Researcher: The target is the ferredoxin subunit of bifunctional 3-phenylpropionate/cinnamic acid dioxygenase: MLEVCALAELPAGERRTVAWEGTEIGVFNCDGEILAIEDVCTHDGASLGDGPLDTGACTVECPRHGALFDLRTGAALTLPAYIPVETFPVLVEDGQIKIEVE

The starting binder is a nanobody: EVQLVESGGGLVQPGGSLTLSCAASGSISSMNIMAWYRQAPGKKRELVAGIFRKGRTFYMDSVKGRFTISRDNAKNSVYLQMNSLRAEDTAVYYCAAIKWPGGRGGDWYEYWGQGTLVTVSS

Modelled complex:
């Protein structure tokens, strides 16, 4: 399990990025649901980290070309991306957010 | 920097099965995605199936339940098990490796094989 931060440190609508073995993982608080995906747009490799988060739809938009990704499934929802992003199981224990990276 | 060579294509009857193999010249364990694409004559190349470094798989809708992608990092190989083949599966199948180096650099590398022909015909 990879430690991210305290749950109190990630309020709704906020995100963090953590590094794991040469990849970056974005961790998002989507209206109380904590979700984790690989922080990469599968259209061109751009970081998703600064892209708009829509907490109603639980999607993130690539800031470079606007591709949308579903935070729950990793699915590419709009062109130009068509390859999903990796997702990571999230666990909250004792007020701490952890992700399973195996 | 990696070379990919597909094999296992051939002529098969509808309802039949084939296993495609993709042998890599080097380690595939660091590749973020290994994938199979296909291209029928006069059509655009389309993603068929992919497998992430962690082992999660994804498929185009028309092949779900019929095709299975797998990888063997020790053999630097990727496989596509194709069952219940249909005429519309006729295409040249390409193995692809996709790597991004990590961090905020935005680099994106794609490596492609030369393809193996699958013909599904009565």
């Amino acid at each position: 399990m990879l430690e991210v931060c305290a749950l109190a440190e990630l309020p709704a609508g906020e995100r963090r990025t953590v590094a794991w073995e040469g990849t970056e993982i974005g961790v998002f608080n989507c209206d109380g649901e904590i979700l984790a995906i690989e922080d990469v747009c599968t259209h061109d490799g751009a970081s998703l980290g600064d892209g708009p988060l829509d907490t109603g739809a639980c999607t993130v938009e690539c800031p470079r070309h606007g591709a949308l990704f579903d935070l729950r499934t990793g699915a590419a929802l709009t062109l130009p991306a068509y390859i999903p992003v990796e997702t990571f199981p999230v666990l909250v224990e004792d007020g701490q957010i952890k992700i399973e990276v195996e | 920097e990696v070379q990919l060579v597909e094999s296992g294509g051939g002529l098969v009857q509808p309802g039949g099965s084939l296993t495609l193999s993709c042998a890599a010249s080097g380690s595939i364990s660091s590749m973020n995605i290994m994938a199979w694409y296909r291209q029928a004559p006069g059509k655009k190349r389309e993603l068929v199936a992919g497998i992430f470094r962690k082992g999660r798989t994804f498929y185009m809708d028309s092949v779900k339940g019929r095709f299975t992608i797998s990888r063997d990092n020790a053999k630097n190989s990727v496989y596509l098990q194709m069952n219940s083949l249909r005429a519309e599966d006729t295409a040249v199948y390409y193995c692809a490796a996709i790597k991004w180096p990590g961090g905020r650099g935005g680099d994106w590398y794609e490596y492609w094989g030369q393809g193996t022909l699958v013909t599904v015909s009565s």

How does it sit?

Modeller: Every structure and outcome here is a prediction, and nothing is measured. Numbering runs sequentially along each chain, not by an antibody scheme.

Binder framework residues Y37 and L47 meet target Y82. In CDR2, F52 and F58 cover target I83 to E86, K54 lies against W20, E86 and F88, and R56 hydrogen-bonds to the T73 and V85 backbone. In CDR3, W100 engages target E38 and V40, R104 touches S47, and W108 covers T42, D44 and G45.

Researcher: What does W100K/G103H in CDR3 do?

Modeller: It underperforms the start badly in silico. W100 hydrogen-bonds to target E38 and rests against V40, while G103 only grazes target E24. The variant has no reliable placement. Losing the indole ring is a plausible cause, but the pair doesn't isolate it.

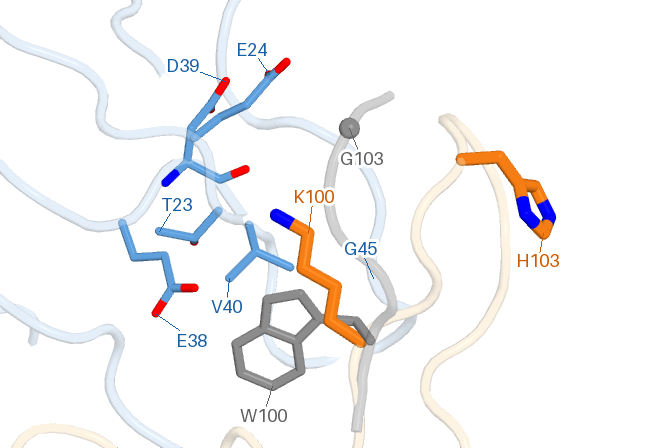
W100K/G103H overlaid on the earlier pose near target E24, E38 and V40, with old side chains gray, new ones orange and target residues blue. The close-ups each come from a single predicted structure, whose polar contacts are dashed; some don't hold up in repeat predictions, and the text doesn't count them.

Researcher: And R53D in CDR2?

Modeller: In silico it greatly underperforms. R53 only brushes target W20, E21, T23 and E86, yet the variant finds no convincing pose. Aspartate reverses the charge near two glutamates, so repulsion may be responsible.

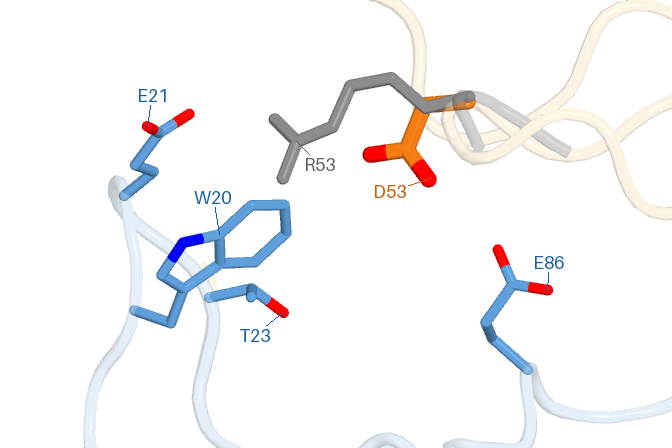
R53D overlaid on the earlier pose, beside target W20, E21, T23 and E86.

Researcher: What about W100N alone?

Modeller: It underperforms by a wide margin in silico and cannot be placed with confidence. Asparagine can donate a hydrogen bond, but probably cannot replace the broad ring against target E38 and V40.

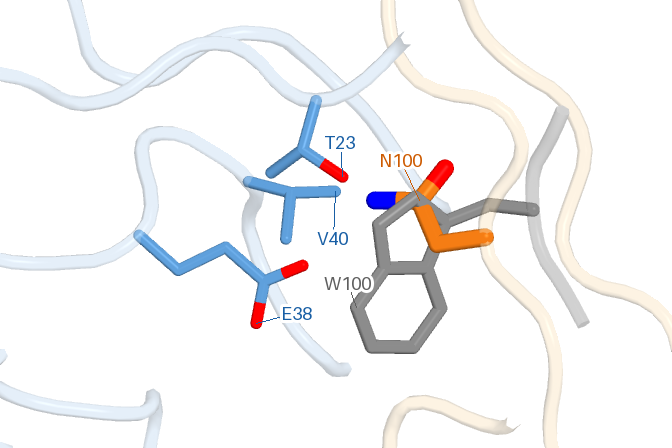
W100N with target T23, E38 and V40.

Researcher: How does K54S/W108N fare?

Modeller: This variant underperforms in silico, so the start remains the running best. It shortens the side chain beside target W20, E86 and F88 and removes the ring over target T42, D44 and G45. Its pose is uncertain, and either loss could matter.

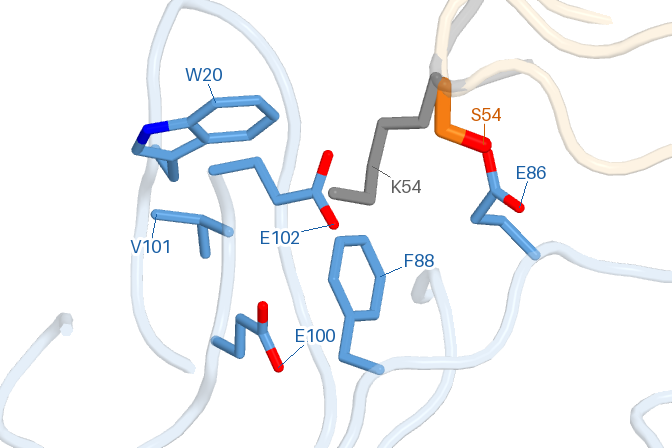
K54S overlaid on the earlier pose, near target W20, E86 and F88.

Researcher: And I33W/F52R, spanning CDR1 and CDR2?

Modeller: It outperforms the start in silico and becomes the running best, so both replacements carry forward. W33 rests on target I83, which isoleucine scarcely reaches. Where F52 lies across target P84 to E86, R52 keeps the E86 contact, hydrogen-bonds to the P84 backbone and forms a salt bridge with E38. Binder W100 and W108 gain target T42 and H43 respectively, though some contacts go, including K54's with target F88. Neither replacement can take sole credit.

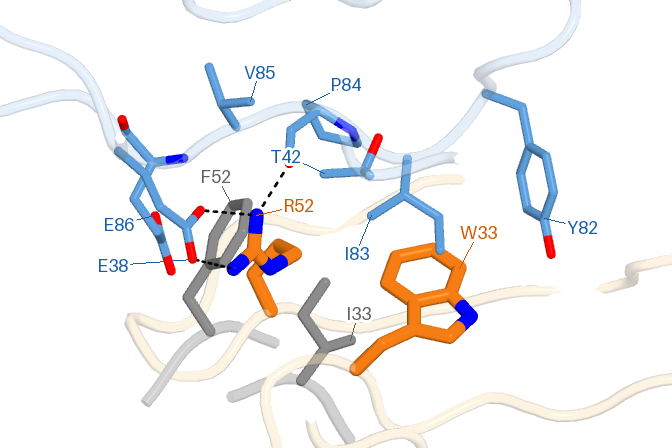
I33W/F52R with target E38, I83, P84 and E86.

Researcher: What does W108N do on that background?

Modeller: It heavily underperforms the running best in silico. W108 spans the target loop from T42 to G45, and with asparagine no dependable pose emerges. That loop seems to need a large, flat partner.

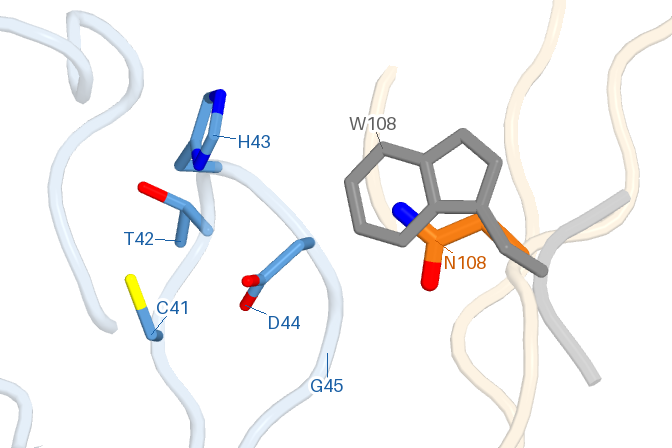
W108N overlaid on the earlier pose, beside target C41 to G45.

Researcher: And R52F/K54S?

Modeller: The result is a tie in silico, leaving the running best unchanged. F52 gives up the salt bridge to target E38 and lies along P84 to E86. S54 trades lysine's salt bridge to target E102 for a hydrogen bond to E86. The pose shifts, loosening framework contacts with target Y82. Those salt bridges appear replaceable.

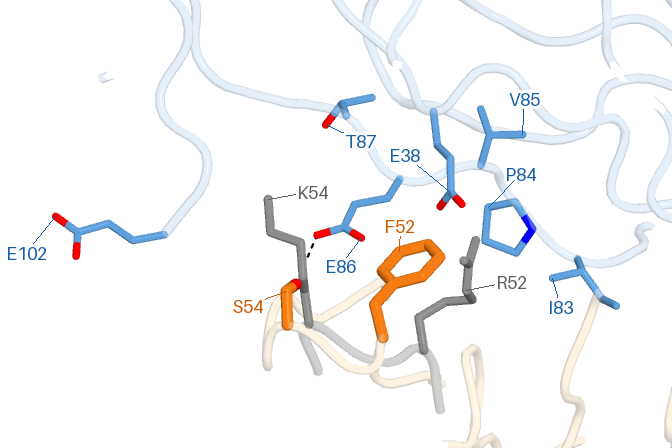
R52F/K54S with target E38, P84, E86 and E102.

Researcher: What about R52Q/P101W?

Modeller: That pair severely underperforms in silico, without a trustworthy pose. Glutamine lacks the charge that pairs with target E38, while tryptophan replaces a rigid CDR3 proline that has no stable target contact. Either could be responsible.

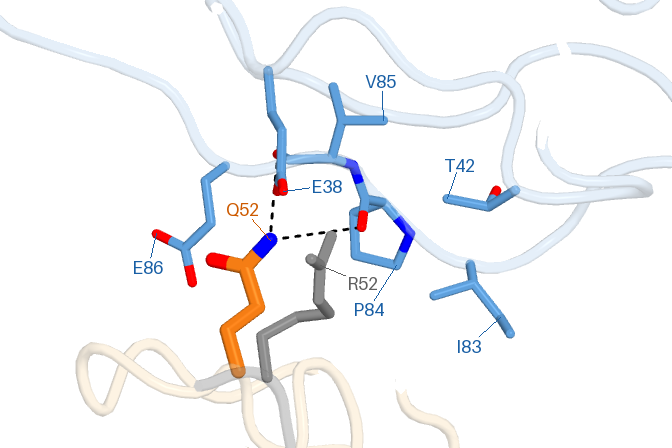
R52Q with target E38, P84 and E86.

Researcher: And R53K/R56Y in CDR2?

Modeller: In silico, it underperforms. The K53 backbone hydrogen-bonds to target E86, which R53 only skims. Y56 leans on target P84 but lacks arginine's hydrogen bond to the T73 backbone. That loss may outweigh the gains, though the effects aren't separated.

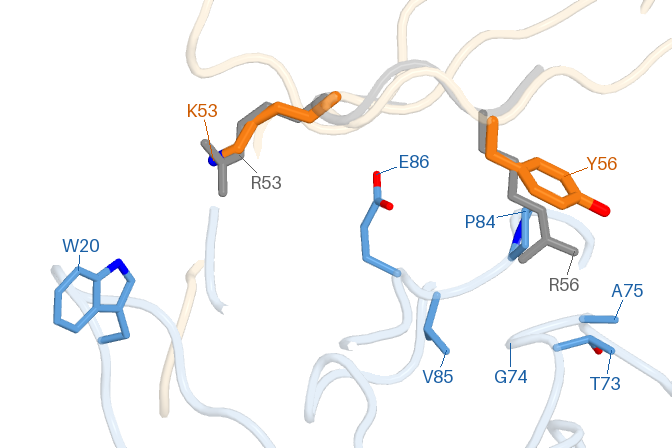
R53K/R56Y with target T73, P84 and E86.

Researcher: How about R52W/R104N?

Modeller: It underperforms the running best in silico. W52 keeps the hydrogen bond to the target P84 backbone and covers P84 to E86, but loses the E38 salt bridge. N104 drops arginine's faint contacts with target E24, S47 and D50. The binder shifts, moving its L47 from target Y82 to P84, perhaps to accommodate the larger ring.

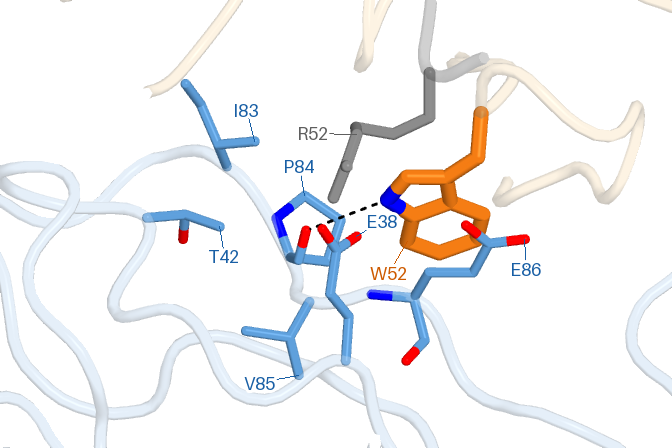
R52W with target E38 and P84 to E86.

Researcher: What happens with W33I/W108N?

Modeller: It underperforms sharply in silico, and its placement is unresolved. The rings against target I83 and the T42 to G45 loop both go. W108N alone is already very costly, so this says little about position 33.

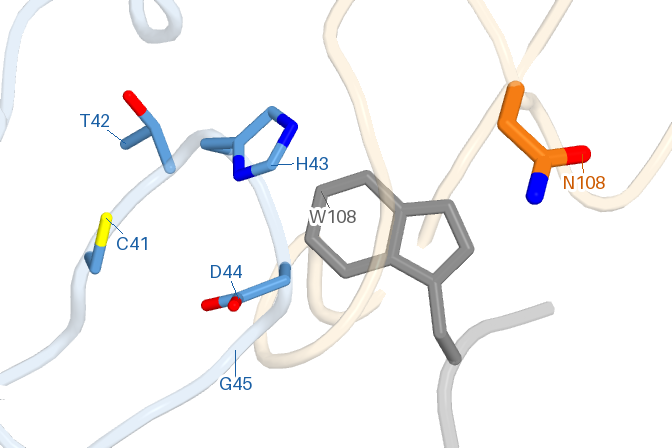
W108N overlaid on the earlier pose, near target T42, H43, D44 and G45.

Researcher: And W100V?

Modeller: Valine greatly underperforms in silico. In the running best, W100 hydrogen-bonds to target E38 and touches V40, T42 and I83. V100 yields no credible pose, suggesting that a small hydrophobic group is insufficient.

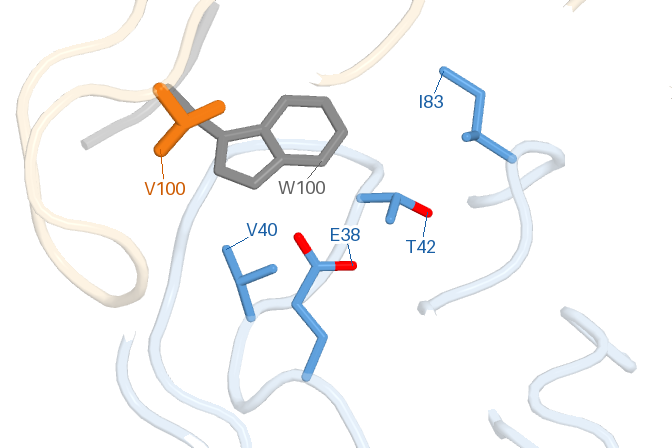
W100V overlaid on the earlier pose, with target E38, V40, T42 and I83.

Researcher: What about P101Q next door?

Modeller: It comes out about level in silico and isn't carried forward. Proline has no persistent target contact here, and glutamine merely grazes target G22, so the interface seems to gain or lose little.

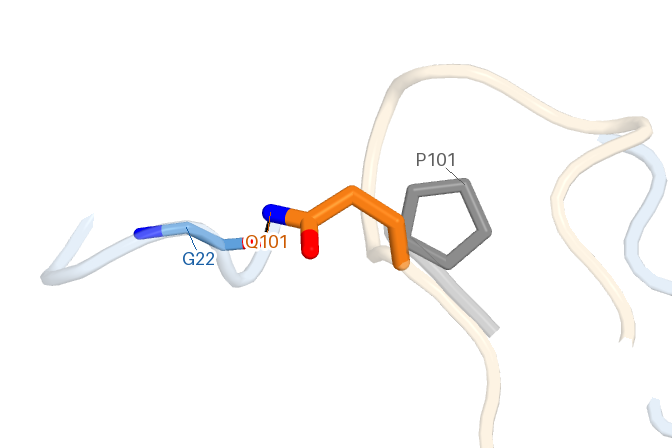
P101Q beside target G22.

Researcher: And W100P?

Modeller: In silico it underperforms drastically, with no settled pose. Proline cannot donate the hydrogen bond to target E38 and presumably cannot span V40, T42 and I83. It may also distort CDR3.

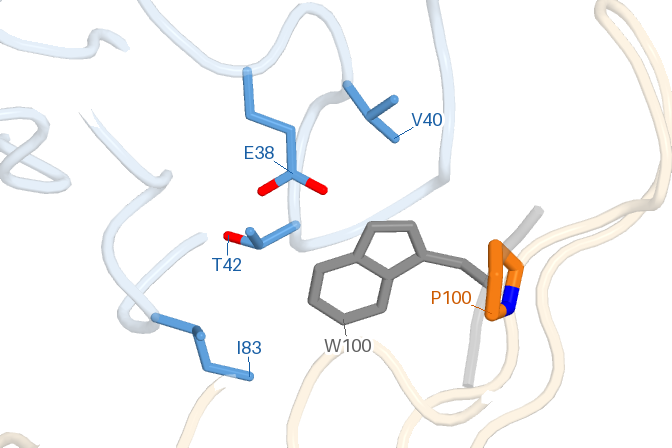
W100P overlaid on the earlier pose, near target E38, V40, T42 and I83.

Researcher: What does R52W do alone?

Modeller: It underperforms by a large margin in silico. Arginine's pairing with target E38 is gone and no reliable pose remains, possibly because tryptophan is too bulky. The contacts don't explain why it fares less badly alongside R104N.

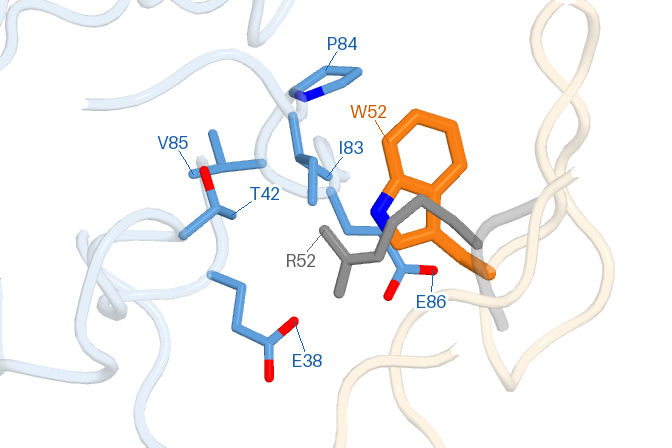
R52W with target E38, T42 and I83 to E86.

Researcher: And R52L?

Modeller: Leucine far outperforms arginine in silico, making this the running best. L52 keeps the contact with target E86 while losing the E38 salt bridge and the P84 hydrogen bond. The gains lie nearby: W33 reaches target P84, the R53 backbone hydrogen-bonds to target E86, and K54 regains target F88. A compact hydrophobic side chain may let its neighbours settle closer.

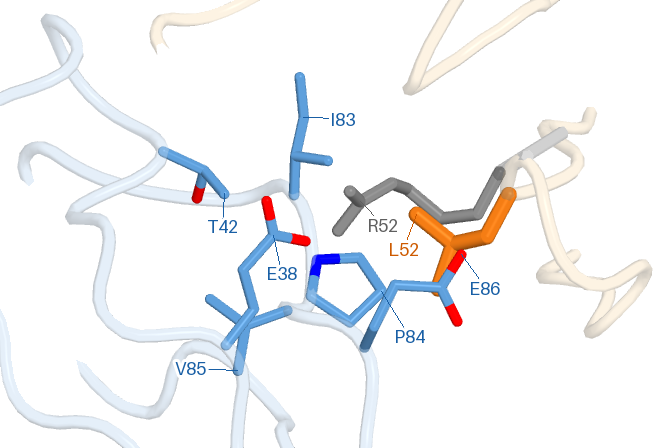
R52L with target E38, P84 and E86.

Researcher: Which design is best overall?

Modeller: The one carrying I33W/F52L, which far outperforms the start in silico and has a confidently predicted interface: EVQLVESGGGLVQPGGSLTLSCAASGSISSMNWMAWYRQAPGKKRELVAGILRKGRTFYMDSVKGRFTISRDNAKNSVYLQMNSLRAEDTAVYYCAAIKWPGGRGGDWYEYWGQGTLVTVSS

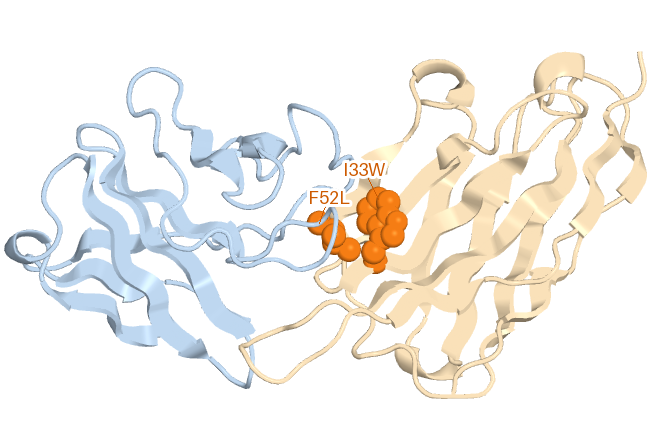
The final complex, with the target pale blue, the binder pale orange and side chains that differ from the start as orange spheres.

Researcher: What does this target want from a binder?

Modeller: The predictions favor two CDR3 tryptophans: W100, hydrogen-bonding to target E38 while covering V40, T42 and I83, and W108, across the T42 to G45 loop. They favor leucine at binder position 52, accompanied by W33 over target I83 and P84, although W33's own contribution is never isolated.

Around these, binder Y37 and L47 hold target Y82, the R53 and K54 backbones bond to target E86, R56 bonds to the target T73 backbone, and G102 pairs backbones with target E24.

The predictions argue against smaller side chains at 100 or 108, aspartate at 53 and tryptophan at 52. Although the site is acidic, they prefer a compact hydrophobic residue at 52 to one that makes a salt bridge.